# Designing a minibinder for a Variovorax Fur family regulator

The target is a Fur family transcriptional regulator from Variovorax.

Target sequence: MSVAPGGIVQRLRAARLRPTVARIGALQIVEAAAPESLCAEEVFRQMLLRGTHASIGTVYRTLQQLEAVGLLRKEWGAGRKAFYGLGLAEGEDAPLRLVCGHSGRSVLLSDPELRARLVSAASAQGMDLAGQALTLQAEVRPRAVVPLRRRP

Starting binder: SSRREEVFERYRSIFLEIARDFNVSEEEIKRLFFRLYDKLGGIGDYAELFDEALQKILRYLEQ

The two are predicted to dock like this:
Amino acid sequence: MSVAPGGIVQRLRAARLRPTVARIGALQIVEAAAPESLCAEEVFRQMLLRGTHASIGTVYRTLQQLEAVGLLRKEWGAGRKAFYGLGLAEGEDAPLRLVCGHSGRSVLLSDPELRARLVSAASAQGMDLAGQALTLQAEVRPRAVVPLRRRP
Amino acid sequence: SSRREEVFERYRSIFLEIARDFNVSEEEIKRLFFRLYDKLGGIGDYAELFDEALQKILRYLEQ
């Protein structure tokens, strides 16, 4: 019996990690959320919703282990809070996100040319951003409500 | 019997992942789990206690 290519068990074996409930579950949950990333508390909550009885301490250790071997990637959010997304496939770009500083609303921008231009511009300023998840934040104030104009 | 079904359902997403990875049916993995559950006189449903049973299932499928 052979393991399917790219399956979670295969990826854990290739990384020399024993396939445990917590490791399989965490990868399933992070995969289901992709391309968004999740903090440890949200992974724990999703495990509870699935009926998986793993402690929060186990979840933290599991996420750290999966990140250490490259199956997950760590990103830093507001307040230095760690978030976890899928490790990058060969040739895959790290995420580029736009965040409204006022609302905290976040969207993923899928624009490789924009990403490349940002990396190039940063390099010109001595900052190497290749391979890094990037967040663009703007402080966008809510616009005042303008009375409706009659339209023809 | 109903307890073994409850434990299977609790970890169904894990069992379906394994079934997919080894190209076996859900029914086959369920039968294997129930046989192991009954042989051991029950399997703890906390993830850390369950993991040893999981390794036995994986070892069987990898043969």
């Amino acid at each position: 019996m052979s393991v399917a290519p790219g399956g979670i068990v295969q990826r854990l074996r290739a990384a020399r990690l024993r396939p445990t409930v917590a490791r399989i579950g965490a990868l399933q949950i992070v995969e289901a959320a992709a391309p968004e990333s999740l903090c440890a508390e949200e992974v724990f909550r999703q495990m509870l919703l699935r009926g998986t009885h793993a402690s929060i301490g186990t979840v933290y250790r599991t996420l750290q282990q999966l990140e250490a071997v490259g199956l997950l990637r760590k990103e830093w959010g507001a307040g230095r809070k760690a978030f976890y997304g899928l490790g990058l496939a060969e040739g895959e770009d790290a995420p580029l996100r736009l965040v409204c500083g006022h609302s905290g609303r976040s969207v993923l921008l899928s624009d490789p040319e924009l990403r490349a231009r940002l990396v190039s511009a940063a390099s010109a300023q001595g900052m190497d951003l290749a391979g890094q998840a990037l967040t663009l934040q703007a402080e966008v104030r809510p616009r005042a409500v303008v009375p409706l104009r009659r339209r023809p | 019997s109903s307890r073994r079904e409850e434990v299977f359902e609790r970890y169904r997403s894990i069992f379906l992942e394994i079934a997919r990875d080894f190209n076996v049916s859900e029914e086959e993995i369920k039968r294997l789990f129930f046989r192991l559950y009954d042989k051991l006189g029950g399997i703890g449903d906390y993830a850390e206690l369950f993991d040893e049973a999981l390794q036995k299932i994986l070892r069987y499928l990898e043969q």

Every structure here is a modeled complex of target and binder, and every outcome is a prediction from such models, not a measurement.

## Round 1

Within the binder, Tyr11→Leu + Glu17→Tyr + Gln55→Thr sharply decreases predicted affinity. Leu11 only grazes target Val21, which the tyrosine rested against. Tyr17 gives up hydrogen bonds to target Gln28 and the Ile8 backbone, bonding to Glu31 instead. Thr55 trades the target's Pro19 backbone for Arg18. Binder Asp21 also loosens its hold, so no single swap can be blamed. The starting design remains the baseline.

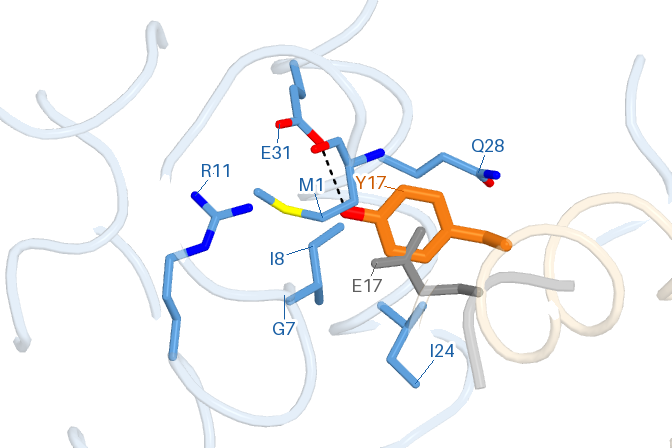
Glu17→Tyr near target Ile8, Ile24, Gln28 and Glu31, with the old side chain gray, the new one orange and target residues blue. In every panel, a dashed line is a polar contact in that particular model; the text goes by what most predictions agree on, which may be fewer bonds.

## Round 2

Bearing Leu61→Ala, the binder is predicted to bind with about the same strength. Leu61, on helix 3, only brushes target Met1, and alanine has no lasting contact, so this side chain probably contributes little. The swap is not kept.

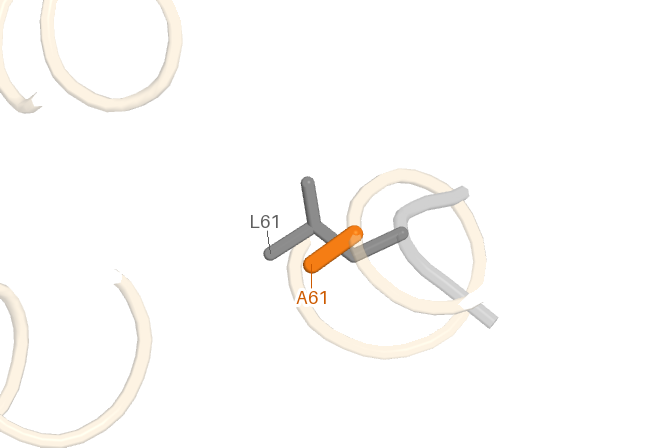
Leu61→Ala, with no target residue close enough to be drawn.

## Round 3

Should Arg10→Ala + Ala47→Glu + Leu49→Glu be made, predicted recognition will continue essentially unaltered. Ala10 loses arginine's packing against target Gly51 and His53. Glu47 loses a backbone hydrogen bond to His53 and close contact with target Val21 and Ala54. Binder position 49 stays off the interface. The contacts around His53 appear dispensable, and the baseline stands.

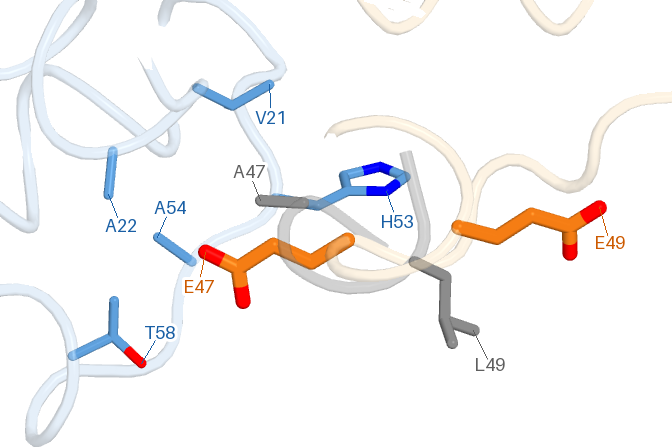
Ala47→Glu + Leu49→Glu, with target Val21, His53, Ala54 and Thr58.

## Round 4

Carrying Arg10→Asn + Tyr46→Leu + Glu52→Tyr, the binder is expected to attach far less firmly. Asn10 touches target Gly51 but not His53. Leu46, in a loop, drops tyrosine's contacts with target His53 and Ser55, and Tyr52 cannot form the salt bridge to target Arg18. Binder Ile14 also leaves target Val21. The cost cannot be divided among the swaps, and all are discarded.

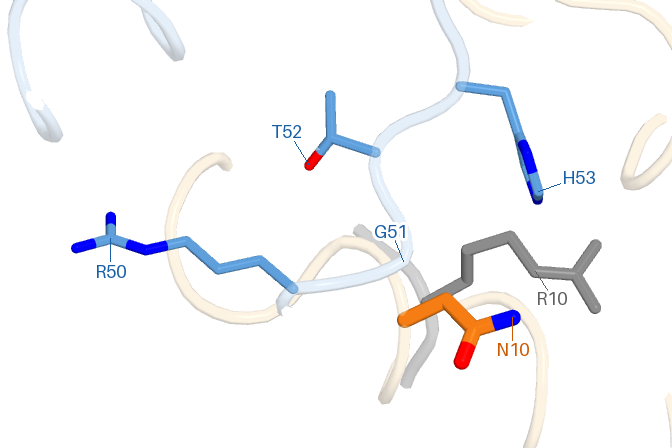
Arg10→Asn beside target Arg50, Gly51, Thr52 and His53.

## Round 5

The predicted effect of Ile14→Val is roughly neutral for binding. On helix 1, isoleucine spans target Val21 and Ile24, while the shorter valine reaches only Ile24. Keeping part of this hydrophobic contact seems sufficient, but the baseline retains isoleucine.

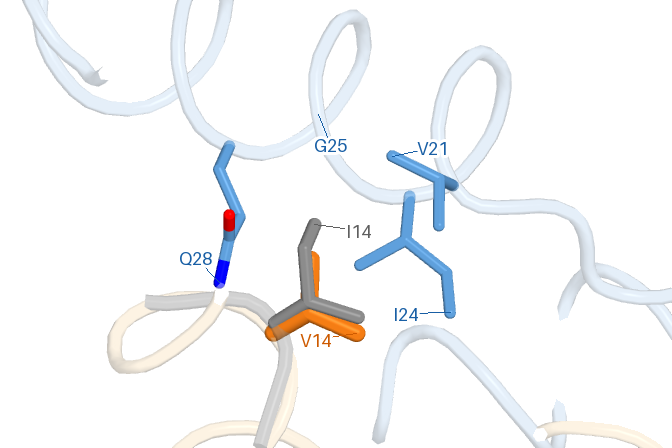
Ile14→Val facing target Val21, Ile24, Gly25 and Gln28.

## Round 6

The combination Tyr11→Phe + Asp21→Val + Tyr46→Leu greatly decreases the binder's computed affinity. The model finds no reliable placement, so there are no new contacts to read. In the baseline, binder Asp21 hydrogen-bonds to the backbone of target Ile8 and Val9, which a valine side chain cannot do. That may contribute, as may either tyrosine replacement. Nothing is carried forward.

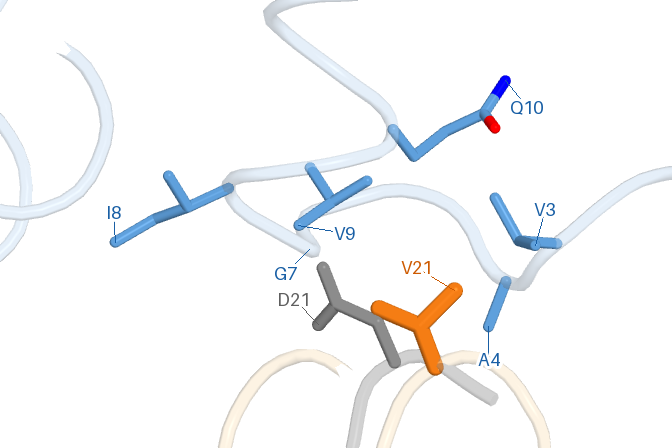
Asp21→Val with target Ala4, Gly7, Ile8 and Val9.

## Round 7

With Arg10→Tyr + Glu17→Ile + Asp21→Ala, the binder is predicted to bind less strongly. The pose shifts, and Tyr10 gains a backbone hydrogen bond to target His53. Ile17 lies against target Ile24 and Gln28 without hydrogen bonding, while Ala21 loses steady contact altogether. Removing both carboxylates plausibly releases helix 1 from the target's backbone around Ile8. The baseline is unchanged.

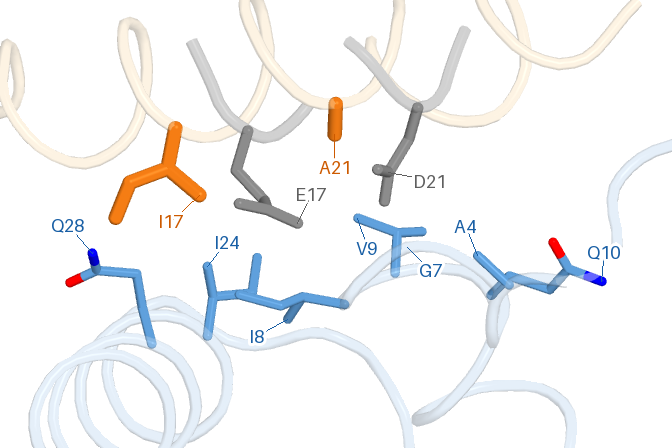
Asp21→Ala + Glu17→Ile near target Ile8, Val9, Ile24 and Gln28.

## Round 8

Should Asp21→Glu + Gln55→Glu + Leu58→Phe be made, modeled recognition will stay about level. Glu21 preserves the bonds to the target's backbone and adds Gln10. Glu55 exchanges its hydrogen bond to target Pro19 for a salt bridge with Arg18, and Phe58 spreads from Pro19 onto Val9 and Arg13. Binder Glu17, however, loses its bond to target Gln28. The broader contact brings no net gain, and the swaps are set aside.

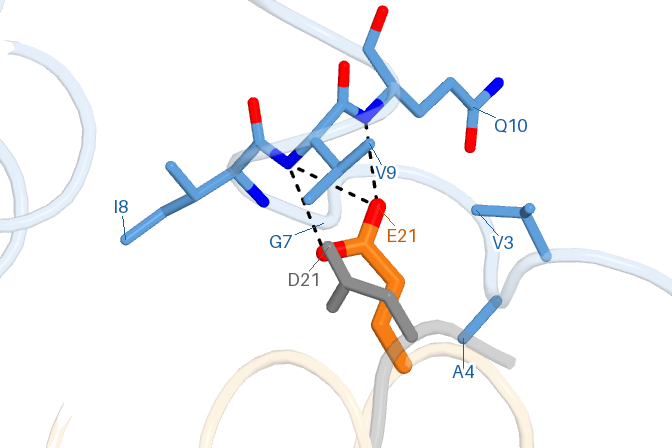
Asp21→Glu alongside target Val3, Ala4, Ile8, Val9 and Gln10.

## Round 9

Carrying Asp21→Ser, the binder is expected to attach with similar firmness. Serine still touches target Val9 but loses the hydrogen bonds to Ala4, Ile8 and Val9, and binder Glu17 lets go of target Gln28. The contacts do not explain this tolerance. Missing bonds at position 21 therefore seem insufficient alone to account for rounds 6 and 7. Asp21 stays.

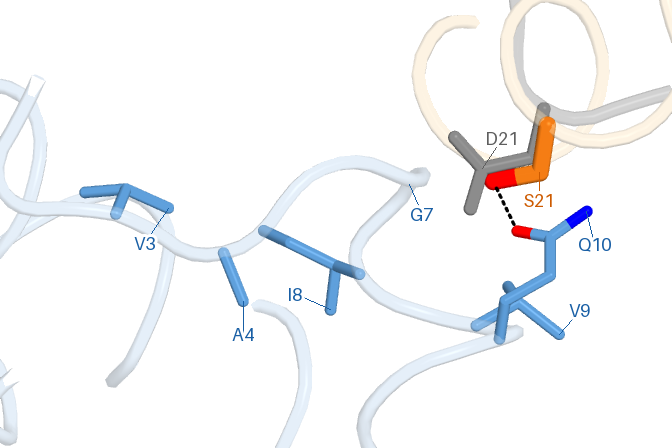
Asp21→Ser near target Ala4, Gly7, Ile8 and Val9.

## Round 10

Leu54→Phe is predicted to be unfavorable for binding. On helix 3, leucine sits against target Thr20 and Val21, whereas phenylalanine leaves Thr20 and reaches Ile24. Both are hydrophobic, so the likely problem is shape, with the rigid ring fitting this spot less well. Leucine is retained.

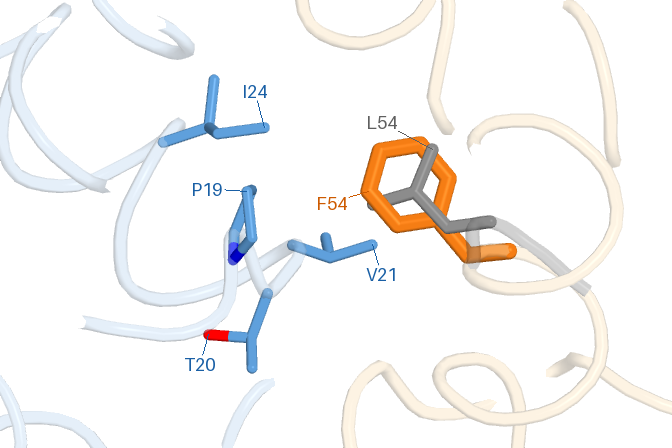
Leu54→Phe among target Pro19, Thr20, Val21 and Ile24.

## Round 11

Within the binder, Tyr46→Asn increases predicted affinity. Tyrosine leans on target His53 and hydrogen-bonds to the Ser55 backbone, while asparagine makes no persistent contact, so contacts do not explain the gain. Asparagine may suit the loop before helix 3. Leucine also lost these contacts in round 4, though other swaps obscure its effect. The Asn46 design becomes the baseline.

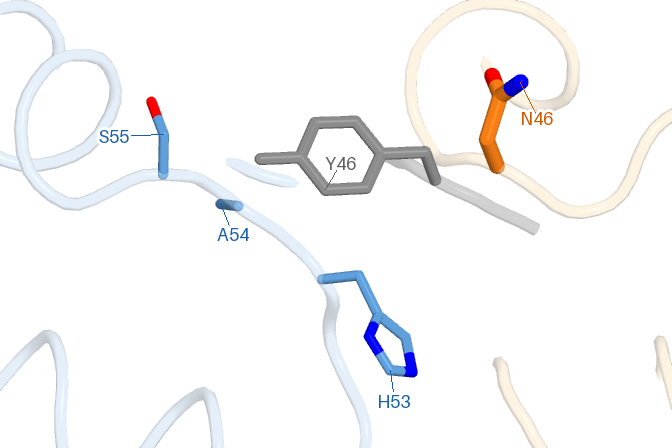
Tyr46→Asn near target His53, Ala54 and Ser55.

## Round 12

Bearing Glu17→Asp, the binder is computed to bind less strongly. Aspartate keeps the charge and the hydrogen bond to target Gln28, but loses the bond to the Ile8 backbone and the packing against Ile8, Ile24 and Gln28. Binder Asp21 and Phe22 also slip off target Val9. Being a methylene shorter probably leaves it unable to span the site. The baseline keeps Glu17.

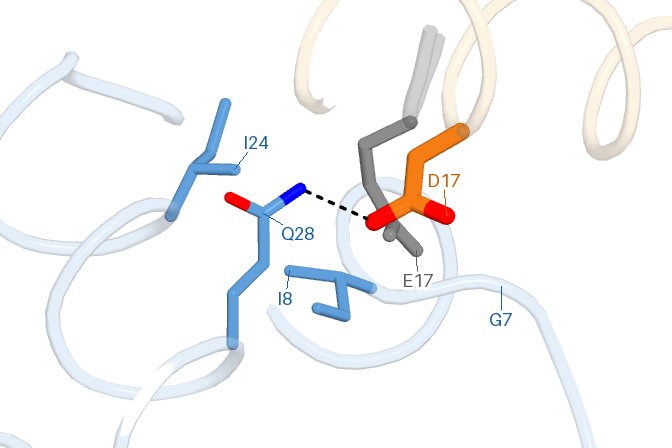
Glu17→Asp with target Gly7, Ile8, Ile24 and Gln28.

## Round 13

Should Asp21→Met + Asp51→Leu + Leu58→Val be made, predicted recognition will deteriorate severely. No trustworthy pose emerges. The swaps remove carboxylates that bond to the target's backbone, at Ile8 and Val9 for Asp21 and at Val21 for Asp51, and shorten the side chain covering target Val9 and Pro19. Nonpolar replacements may leave those backbone groups without partners, but no swap is isolated. All are dropped.

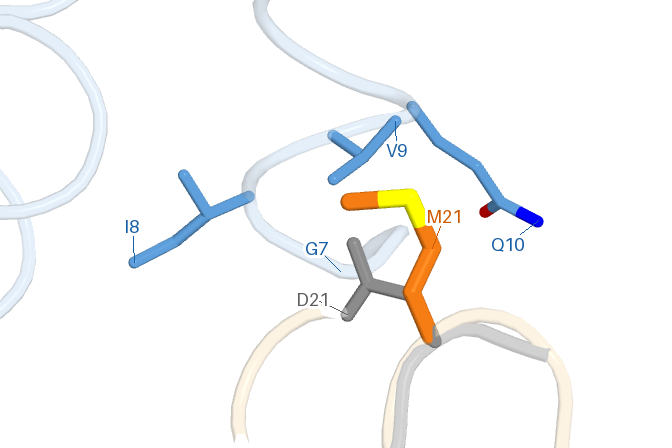
Asp21→Met, with the variant laid onto the baseline pose, near target Gly7, Ile8, Val9 and Gln10.

## Round 14

Carrying Arg20→Thr + Asp51→Trp + Gln55→Glu, the binder is predicted to attach about as firmly, but in a different pose. Thr20 meets target Lys81, where arginine had no partner. Trp51 moves from target Thr20 and Val21 to Ser55, Ile56 and Gly57, and Glu55 leaves Arg18 and Pro19 for Phe44. The tie therefore does not show that tryptophan fits the original site. The baseline stands.

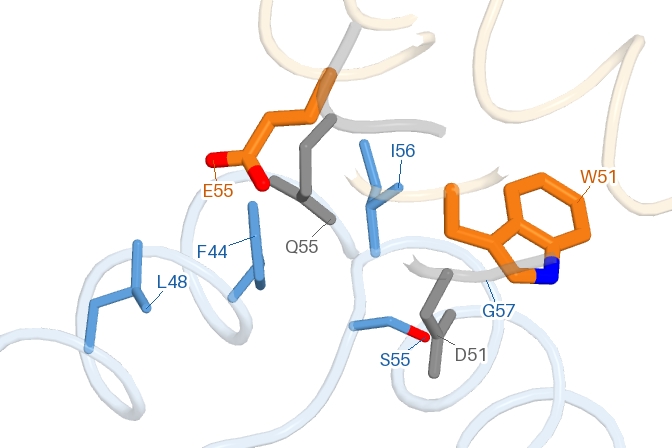
Asp51→Trp + Gln55→Glu, with the old binder laid onto the new pose, near target Phe44, Ser55, Ile56 and Gly57.

## Round 15

The computed effect of Arg10→His + Glu52→Tyr + Gln55→His is strongly unfavorable for binding. The model cannot place this variant with confidence. In the baseline, Arg10 rests on target His53, Glu52 skims Arg18, and Gln55 engages Arg18 and Pro19. Rings may suit the area around Arg18 poorly. Tyr52 also appears in round 4's large drop, though never alone. These swaps are discarded.

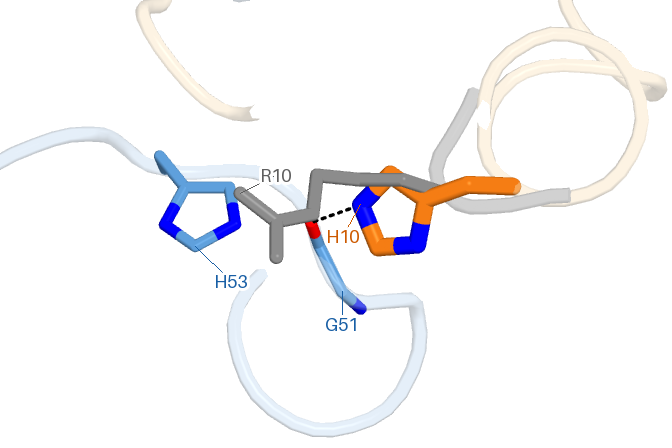
Arg10→His beside target Gly51 and His53.

## Round 16

On its own, Gln55→Glu does not appreciably alter the binder's predicted affinity. Glutamate gives up contact with target Arg18 and the hydrogen bond to the Pro19 backbone, and forms a salt bridge with Arg13. Binder Ala47 also leaves target Val21. The gain and losses may cancel, and Gln55 stays.

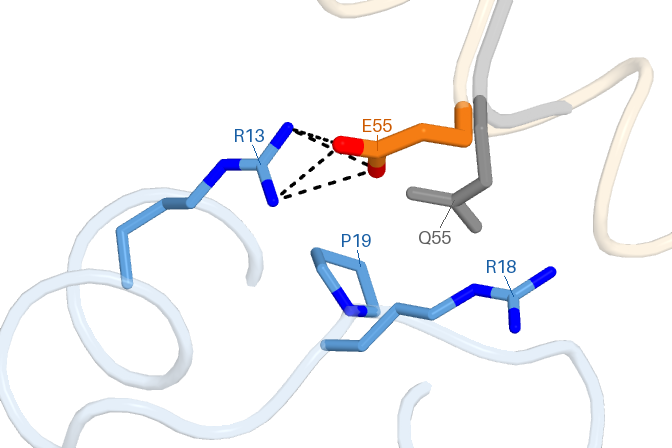
Gln55→Glu among target Arg13, Arg18 and Pro19.

## Round 17

Bearing Glu52→Asp, the binder is expected to bind with little change in strength. In this baseline, Glu52 makes only glancing contact with target Arg18, so aspartate's failure to reach it probably costs little. The swap is not adopted.

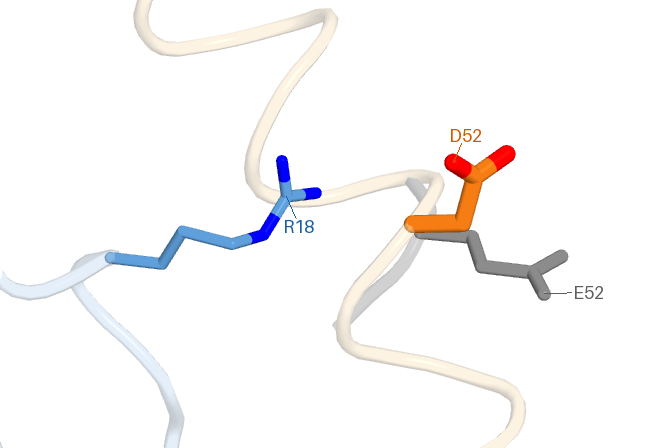
Glu52→Asp near target Arg18.

## Round 18

Should Ser13→Leu + Glu17→Gln + Glu62→Asp be made, predicted recognition will improve. Leu13 keeps the backbone hydrogen bond to target Gln28 and adds packing against Arg50. Gln17 loses the bond to the Ile8 backbone, but retains glutamate's length, its contacts with target Ile8 and Ile24, and its bond to Gln28. Asp62 preserves the salt bridge to target Arg13. The added packing is a plausible contributor, but the credit belongs to the set, which becomes the baseline.

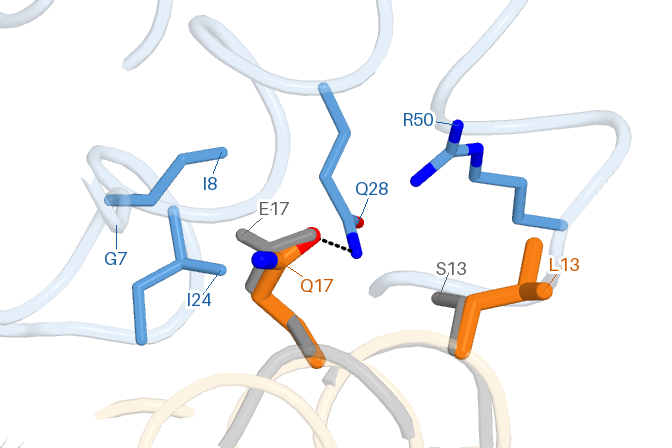
Glu17→Gln + Ser13→Leu with target Ile8, Ile24, Gln28 and Arg50.

## The final design

The best design carries Ser13→Leu + Glu17→Gln + Tyr46→Asn + Glu62→Asp. It is predicted to bind far better than the starting design, and its interface is modeled with confidence.

Final binder: SSRREEVFERYRLIFLQIARDFNVSEEEIKRLFFRLYDKLGGIGDNAELFDEALQKILRYLDQ

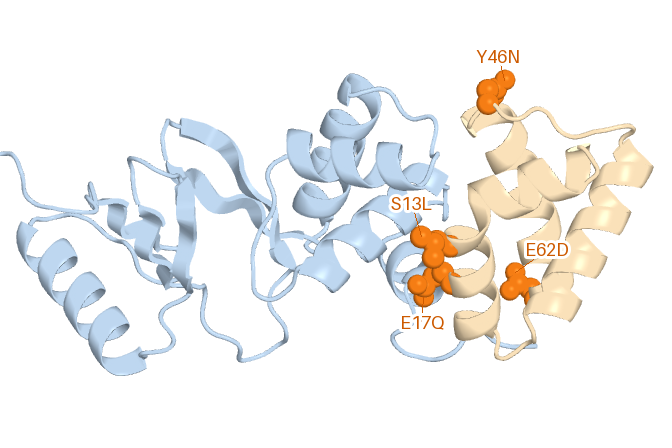
The whole final complex, with the target pale blue, the binder pale orange and side chains that differ from the start as orange spheres.

## What this target wants from a binder

The predictions favor hydrophobic cover for target Pro19, Thr20, Val21 and Ile24, supplied by binder Tyr11, Ile14, Phe50, Leu54 and Leu58. Valine is tolerated at 14, while leucine is preferred over phenylalanine at 54.

Along helix 1, they favor a long polar side chain at 17, glutamine or glutamate, that lies against target Ile8 and Ile24 while bonding to Gln28. Leu13, reaching target Arg50, belongs to the same improved design as Gln17. Binder Asp21 and Phe22 hold the target's N-terminal stretch. Serine or glutamate can serve at 21, whereas every nonpolar replacement comes in a combination with weaker predicted binding.

Along helix 3, the favored design keeps Asp51 and Gln55 bonded to the backbone of target Val21 and Pro19, with acids at 52 and 62 facing target Arg18 and Arg13. Adding an acid at 55 brings no predicted gain. In the preceding loop, Asn46 is favored despite having no steady target contact.

The models argue against shortening position 17 to aspartate or enlarging 54 to phenylalanine. Less certainly, because these swaps only occur in combinations, they also argue against nonpolar residues at 21, leucine at 46, tyrosine at 52 and replacing Asp51 with a hydrophobic side chain, which accompanies either a lost pose or a different one.